The surface this nanobody covered, on an EfeO-type cupredoxin-like domain-containing protein from Pseudomonadota, was a stretch of strands and their neighbouring loops. It included an acidic cluster, a small hydrophobic patch, several lysines and a loop with exposed backbone.

Target sequence: MKKILFTILLVSLGISSKALAQKNQENNLNNEFTIQIKDHKFIPDKIEAKANQPLKLVIENLDNTIEEFESDDLKKEKLIGSGKKIILNIQPLKAGEYKFYGDFHQKTAQGKIIIK

Starting nanobody: EVQLVESGGGVVQPGGSLRLSCAASGFTFSSNRMYWYRQAAGIERELIASISSDGDTFYVDSVKGRFTISRDNSENTMYLQMNSLRAEDTGLYYCAKKKPRGGLLTDGPGANAYWGQGTLVTVSS

The two are predicted to dock like this:
């Protein structure tokens, strides 16, 4: 009952998942984003961020397994223990696409940052 | 060819210390993150510590504060200083490096790593 009520309540707000994502991106003027790791996947797996400004990623590992955030494009390689979080401060980036993945679960843990 | 050779294992009393070494060859050691794993009898290998090319370190909670990972890039060697050893630290200790990402995606560090042969650490009274 309670899960069904929460689902119905979310739908009753009348906001599509795409509209909510666009609204969250529009409201994140600090170039700061939270990424969760769950079921060996990044959530969200696509982030749109602003160019030429510092970028902050808060990465929370909700799985019971260790993971490693890795990106050749961002030059970042950071291990995240089960149930832990890390904060990555990334210096300003030029417009482009910056891929990342979870090194321990590469087939499922993939994502990208679109810098505009 | 990538080669990793662990050494420094032995028998030690609880509360004692050991220093493990991992001699590496066949790749650019200074550009690679390196890992220590251990395997107790009947258990899968577990990551315990890691050190990046820049010297950034990671430890699992069970060894944090007791173990210190380090590297000497001029000697292509990684170390694990183990202090305040406990019976539960008994096991086979492996160094590892991840395989290059060759365009195909793989799962798990064990499936995607080069391993040494391991060095045995026994903590017993």
């Amino acid at each position: 009952m309670k899960k069904i009520l929460f689902t119905i309540l979310l739908v009753s707000l009348g906001i599509s998942s795409k509209a909510l994502a666009q609204k969250n991106q529009e409201n994140n003027l600090n170039n700061e984003f939270t990424i969760q790791i769950k079921d060996h996947k990044f959530i969200p797996d696509k982030i749109e961020a602003k160019a030429n400004q510092p970028l902050k990623l808060v990465i929370e590992n909700l799985d019971n397994t260790i993971e490693e955030f890795e990106s050749d494009d961002l030059k970042k390689e950071k291990l995240i223990g089960s149930g832990k979080k890390i904060i990555l401060n990334i210096q300003p980036l030029k417009a482009g696409e910056y891929k990342f993945y979870g090194d321990f679960h590469q087939k499922t843990a993939q994502g990208k940052i679109i810098i505009k | 060819e990538v080669q990793l050779v662990e050494s420094g294992g032995g028998v030690v009393q609880p509360g004692g210390s050991l220093r493990l070494s991992c001699a590496a060859s066949g790749f650019t050691f200074s550009s690679n993150r390196m890992y220590w794993y251990r395997q107790a009898a009947g258990i899968e290998r577990e990551l315990i510590a890691s050190i990046s090319s820049d010297g950034d370190t990671f430890y699992v909670d069970s060894v944090k504060g007791r173990f210190t990972i380090s590297r000497d890039n001029s000697e292509n060697t990684m170390y694990l200083q183990m202090n305040s050893l406990r019976a539960e630290d008994t096991g086979l200790y492996y160094c590892a490096k991840k395989k290059p990402r060759g365009g195909l995606l793989t799962d798990g560090p064990g499936a995607n790593a080069y391993w040494g042969q391991g060095t045995l650490v026994t903590v017993s009274s």

All structures and binding effects here were computed, and none was measured. Numbering runs sequentially along each chain, without an antibody scheme. Each variant was made from, and compared with, the best design so far, called the working design.

## Variant 1: T106V

The binder's Thr106, in CDR3, made a backbone-to-backbone hydrogen bond with target Gln106. With T106V, the predicted hold on the target was tighter, and this became the working design.

Valine kept a backbone hydrogen bond to Gln106, and binder Tyr35 gained a hydrogen bond to target Glu77. The site may prefer a nonpolar branched side chain, though the local contacts did not show why.

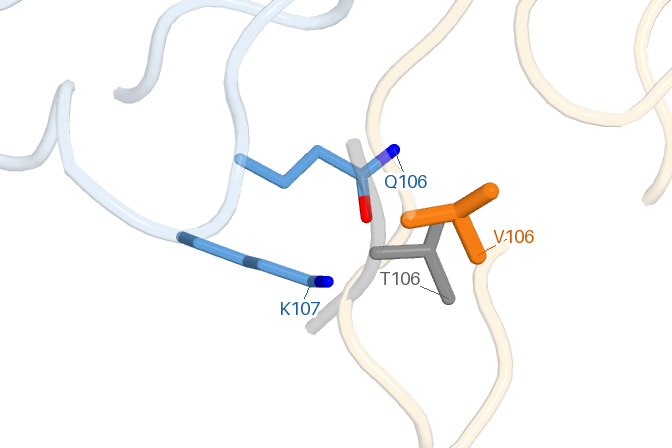
T106V near target Gln106 and Lys107, with the old side chain gray, the new one orange and target residues blue. These views use one predicted model apiece and draw its polar contacts as dashes; some don't hold up in repeat predictions, and the text doesn't count them.

## Variant 2: F58K

Phe58, in the binder's CDR2, rested against target Ile66, Leu79 and Gly81. The F58K substitution sharply reduced predicted affinity and was dropped.

No reliable bound arrangement emerged. A flexible, charged lysine was probably a poor replacement for an aromatic ring covering a hydrophobic patch.

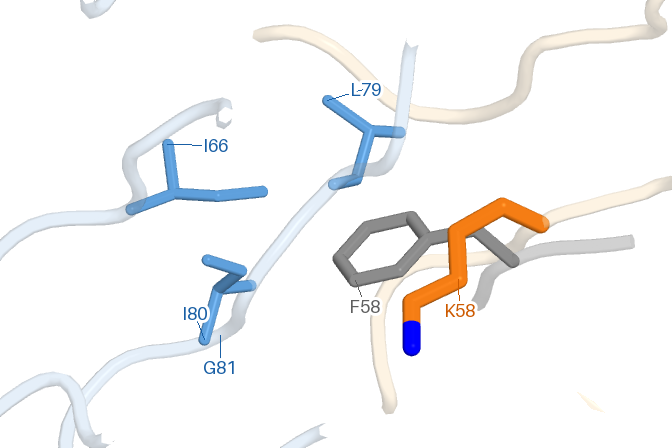
F58K with target Ile66, Leu79, Ile80 and Gly81.

## Variant 3: Y35K

The binder's Tyr35, in CDR1, hydrogen-bonded to target Glu68 and Glu77. For Y35K, computed binding was down, so tyrosine stayed.

Lysine formed a salt bridge with Glu68, but binder Lys98 lost its bridges to Glu68 and Glu77, and binder Leu47 came off target Phe104. The new charge may have competed for acids that already had a partner.

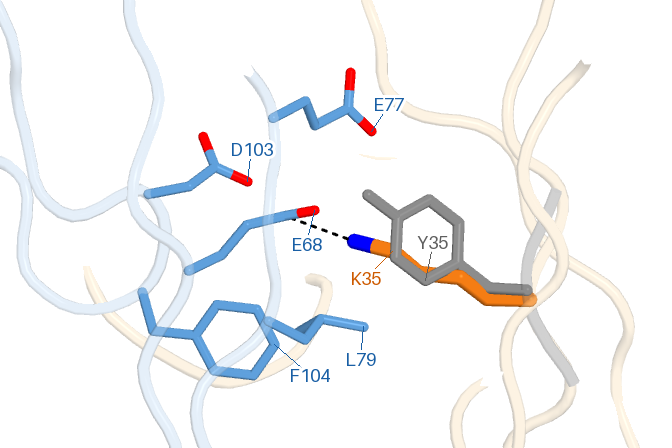
Y35K with target Glu68, Glu77, Leu79, Asp103 and Phe104.

## Variant 4: S31R and L105P

In the binder, Ser31 of CDR1 had no lasting target contact, while Leu105 of CDR3 lay against target Gln106 and Lys107. Introducing S31R and L105P lowered predicted affinity, and neither was kept.

Arg31 found no partner and Pro105 touched the same residues as leucine, so the contacts did not explain the loss. Proline might have strained the loop, but the edits were not tested separately.

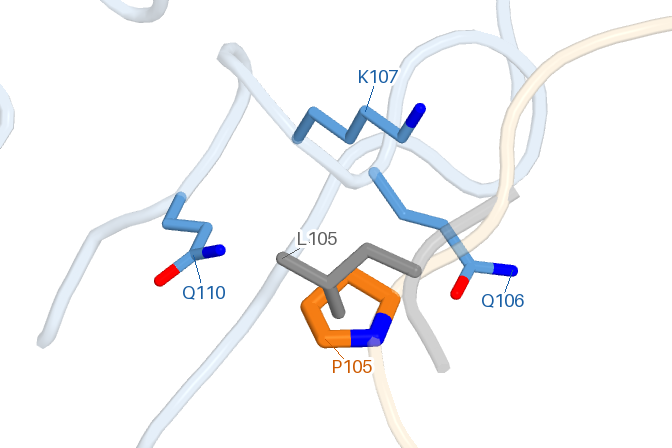
L105P with target Gln106, Lys107 and Gln110.

## Variant 5: K98Y and D107M

In CDR3, binder Lys98 formed salt bridges with target Glu68, Glu70, Glu77 and Asp103. Binder Asp107 sat against target His105 and Lys107 and hydrogen-bonded to the backbone of target Gln106 and Lys107. Checked in silico, K98Y with D107M looked like a major downgrade and was discarded.

The complex could not be modelled with confidence. Tyrosine removed the charge facing the acidic cluster, and methionine removed the carboxylate facing the loop backbone. Either could have been responsible.

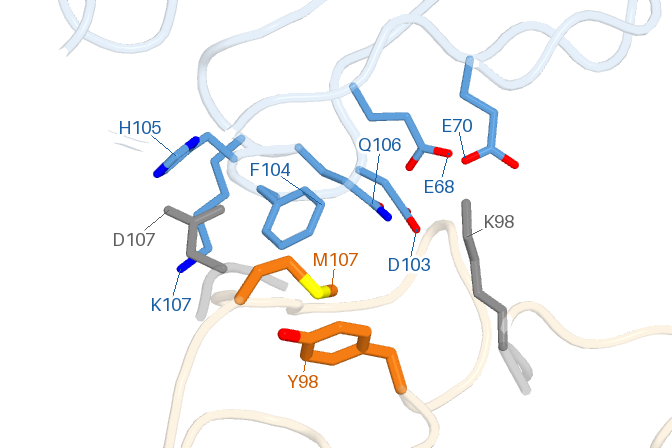
K98Y and D107M with target Glu68, Glu70, Asp103, Phe104, His105, Gln106 and Lys107.

## Variant 6: D107G

This edit removed the side chain of binder Asp107, which engaged the target loop from His105 to Lys107. D107G yielded a far looser predicted binder, and the working design stood.

Again there was no trustworthy placement, this time with binder Lys98 intact. Aspartate likely anchored CDR3 by accepting hydrogen bonds from the target backbone, and glycine may also have made the loop floppier.

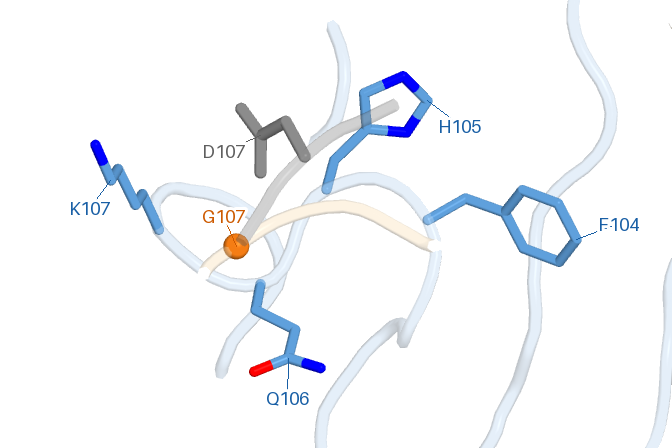
D107G with target Phe104, His105, Gln106 and Lys107.

## Variant 7: V106N and A111Y

Binder Val106 had its backbone hydrogen bond to target Gln106, while Ala111, also in CDR3, had no regular partner. With V106N and A111Y, the modelled hold was looser, and both were dropped.

Asn106 only grazed target Gln106, and Tyr111 made no lasting contact. The missing hydrogen bond could account for the loss, although an effect of the bulky tyrosine could not be excluded.

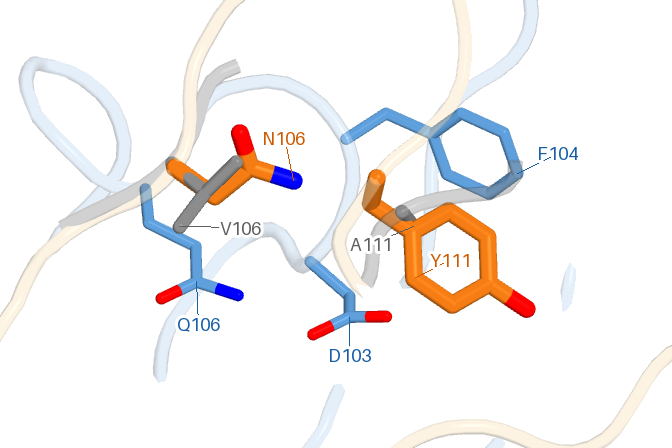
V106N and A111Y with target Asp103, Phe104 and Gln106.

## Variant 8: S52G and L104I

The binder's Ser52, in CDR2, had no persistent contact, and its Leu104, in CDR3, just brushed target Gln106. Together, S52G and L104I enhanced predicted affinity, and both entered the working design.

Contacts at the edited positions were unchanged, but binder Asp54 gained a salt bridge with target Lys78. Glycine may have let CDR2 settle closer to that lysine, though the gain could be credited only to the pair.

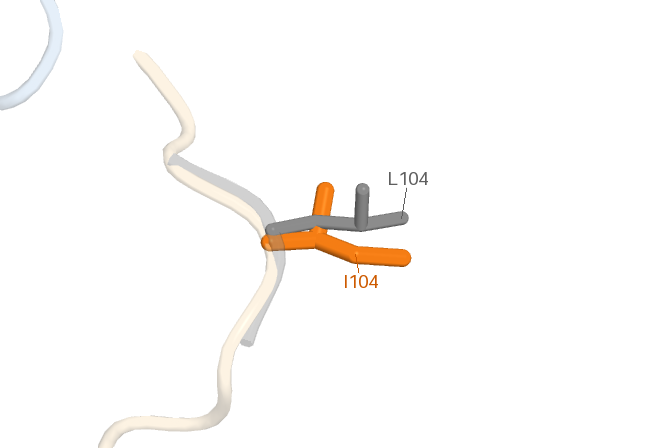
L104I, with no target residue close enough to draw.

## Variant 9: F58D

Binder Phe58 still covered target Ile66, Leu79 and Gly81. The computed call for F58D was that binding fell steeply, so phenylalanine stayed.

Aspartate touched Leu79 and hydrogen-bonded to its backbone, but no longer reached Ile66 or Gly81. The bridge from binder Asp54 to target Lys78 also disappeared. Since both charges fared badly here, the patch probably needed a broad nonpolar surface that a hydrogen bond could not replace.

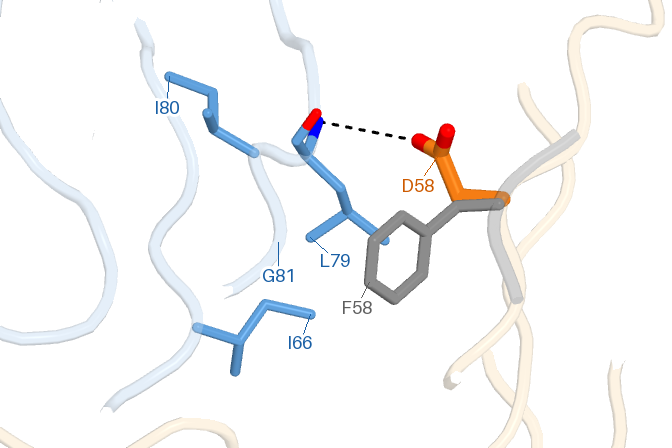
F58D with target Ile66, Leu79, Ile80 and Gly81.

## Variant 10: T57E

Thr57, in the binder's CDR2, did not consistently touch the target. Introducing T57E kept predicted affinity about the same, and the edit was not carried forward.

Glutamate made no stable contact either. Even directly beside binder Phe58, a new charge seemed to matter little when it stayed out of the interface.

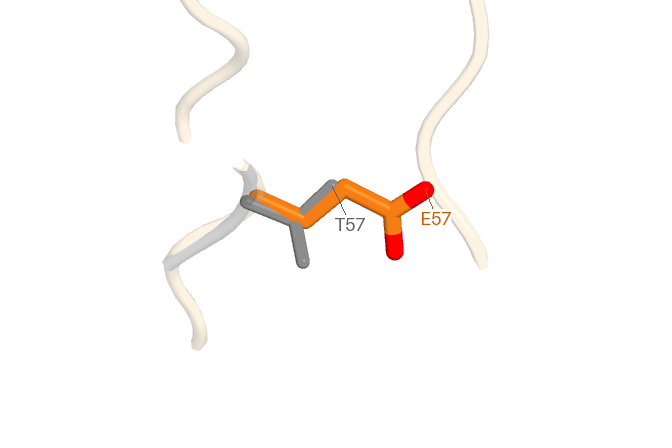
T57E, with no target residue near enough to show.

## Variant 11: T28N and V106T

Binder Thr28, in CDR1, had no regular contact, and binder Val106 bonded through its backbone to target Gln106. In silico, T28N with V106T looked like a downgrade, and neither was retained.

Asn28 gained no partner, while Thr106 kept backbone hydrogen bonding to Gln106, so the contacts offered no explanation. The return to threonine was the likelier cause, given variant 1, but T28N was not isolated.

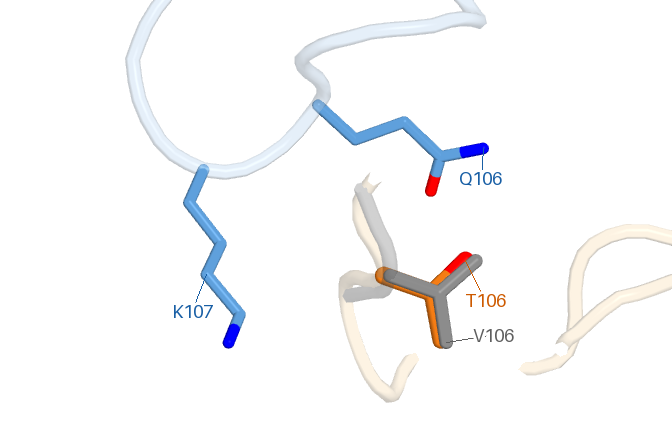
V106T with target Gln106 and Lys107.

## Variant 12: D107H

Binder Asp107 nestled against target His105 and Lys107 while bonding to that loop's backbone. D107H yielded a much looser binder in the prediction and was rejected.

Histidine only skimmed target Phe104. Its neighbours let go too: binder Leu105 left target Lys107, and binder Val106 and Gly108 lost their backbone hydrogen bonds to target Gln106 and Phe104, respectively. The ring apparently could not reproduce the small carboxylate's fit.

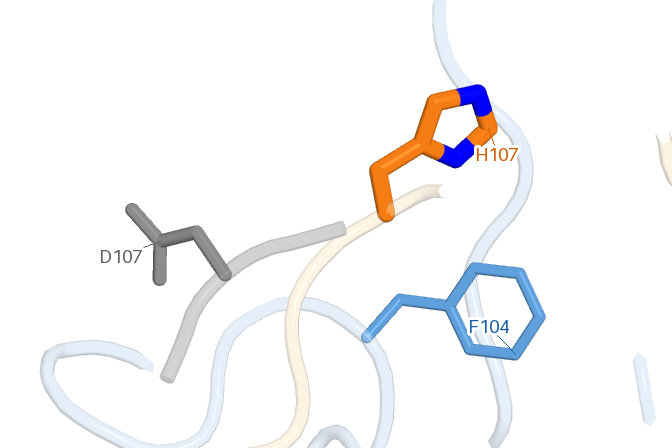
D107H with target Phe104, the old binder laid onto the new pose.

## Variant 13: L105S

The binder's Leu105 leaned on target Gln106 and Lys107. With L105S, the predicted hold was looser, so leucine remained.

Serine still touched Gln106 but lost Lys107. It was probably too short and polar to lie along the hydrocarbon part of that lysine.

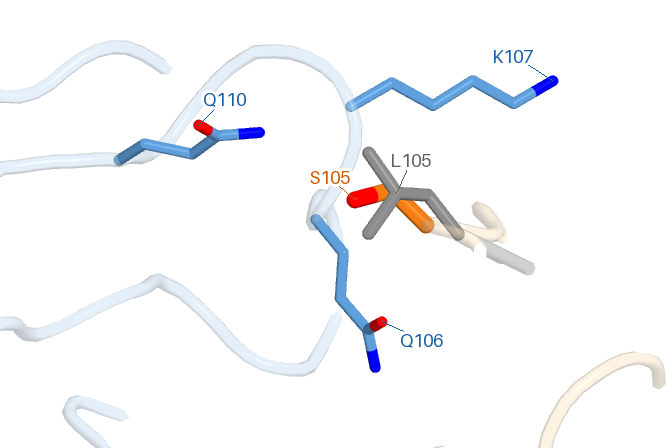
L105S with target Gln106, Lys107 and Gln110.

## Variant 14: D107Y

Here tyrosine replaced binder Asp107, the partner of target His105, Gln106 and Lys107. The D107Y substitution greatly reduced modelled affinity and was discarded.

Tyrosine found no lasting contact. Binder Ile104 picked up target Phe104, but binder Arg101 came off target Tyr101, and binder Leu105 left target Gln106 and Lys107. With glycine and larger residues all faring poorly, the common cause was likely the missing carboxylate.

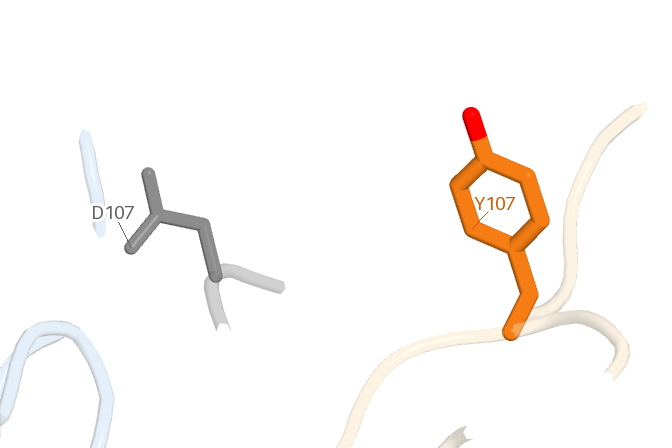
D107Y, the old binder laid onto the new pose, with no target residue close enough to draw.

## Variant 15: A113S

Ala113, late in the binder's CDR3, made no sustained contact with the target. For A113S, computed binding was up, and the edit joined the working design.

Serine had no regular target partner either, so the contacts did not explain the gain. An effect of its hydroxyl on loop shape was possible but unproven.

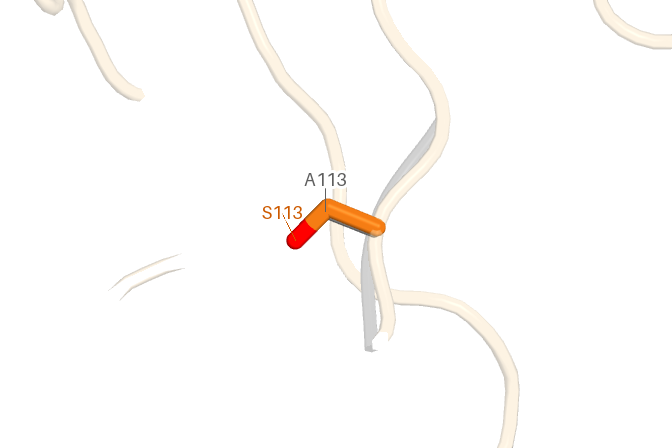
A113S, with no target residue within drawing range.

## Variant 16: V106T and G108T

In CDR3, binder Val106 and Gly108 made backbone hydrogen bonds to target Gln106 and Phe104, respectively. Introducing V106T and G108T lowered expected affinity, and both were dropped.

Thr106 stayed bonded to Gln106, but Thr108 hardly reached Phe104. Target Leu79 gained contact with binder Leu47 and lost it with binder Arg33, while binder Arg101 added a hydrogen bond to target Tyr101. Glycine may have allowed a close backbone approach, though V106T could have contributed to the loss as well.

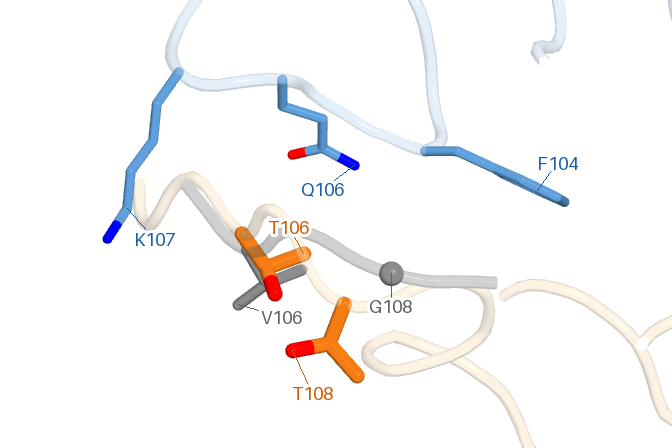
V106T and G108T with target Phe104, Gln106 and Lys107.

## Variant 17: D54S

The binder's Asp54, in CDR2, formed a salt bridge with target Lys78. Checked by computation, D54S looked like a downgrade, so aspartate stayed.

Serine held no stable contact, and binder Arg33 lost its packing against target Leu79. This suggested that the charge pair seen in variant 8 was useful.

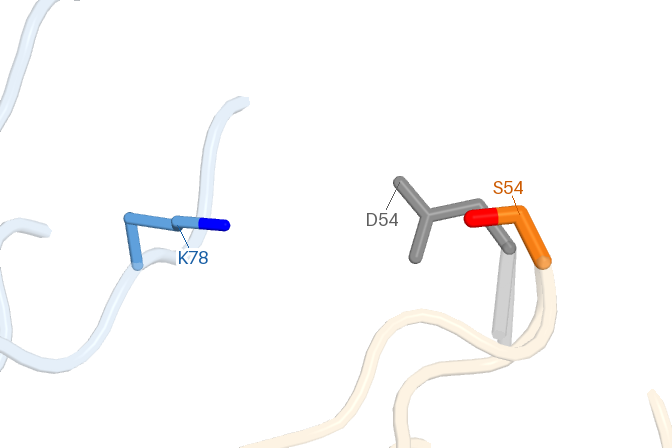
D54S with target Lys78.

## Variant 18: D54Q and V106Q

Binder Asp54 paired with target Lys78, and binder Val106 hydrogen-bonded to target Gln106. D54Q and V106Q yielded a far looser predicted binder, leaving the working design unchanged.

Gln54 had no lasting partner, and the binder's new Gln106 only brushed target Lys107. Target Leu79 again traded binder Arg33 for Leu47. Weakening CDR2 and CDR3 at once may explain the size of the drop, but each edit's share was unknown.

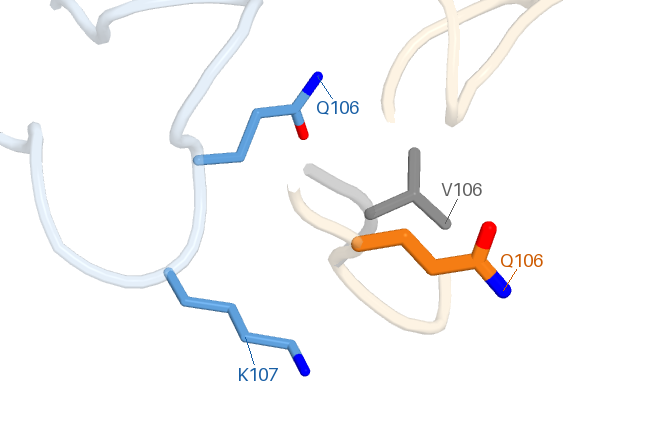
V106Q with target Gln106 and Lys107.

## The best design and what the target wanted

The best design overall was variant 15, carrying S52G, L104I, T106V and A113S. Its predicted binding was far better than the start's, and its interface was modelled with confidence.

Final nanobody: EVQLVESGGGVVQPGGSLRLSCAASGFTFSSNRMYWYRQAAGIERELIASIGSDGDTFYVDSVKGRFTISRDNSENTMYLQMNSLRAEDTGLYYCAKKKPRGGILVDGPGANSYWGQGTLVTVSS

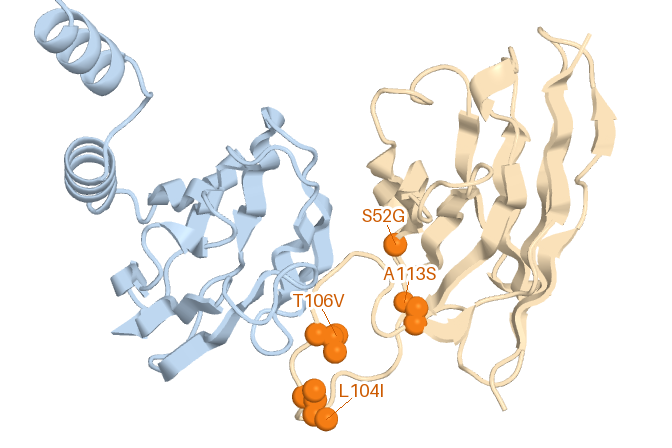
The whole final complex, with the target pale blue, the binder pale orange and side chains that differ from the start as orange spheres.

Above all, the predictions favored aspartate at binder position 107, bonding to the target's loop backbone, and a large nonpolar ring at 58, covering target Ile66 and Leu79. The target's acidic cluster was met by a neutral hydrogen-bonding residue, binder Tyr35, and a positive one, binder Lys98, although the latter was never edited alone. Binder Asp54 and Asp56 paired with target Lys78, and binder Asp61 with target Lys84. Of those acids, only Asp54 was tested.

Around the CDR3 anchor, the predictions favored leucine at 105, valine at 106 and, less certainly, glycine at 108. They also favored Ser113 and the pairing of Gly52 with Ile104, all with little or no direct target contact. They argued against replacing Asp107, putting a charge on the hydrophobic patch, placing another lysine at 35 or removing the acid at 54.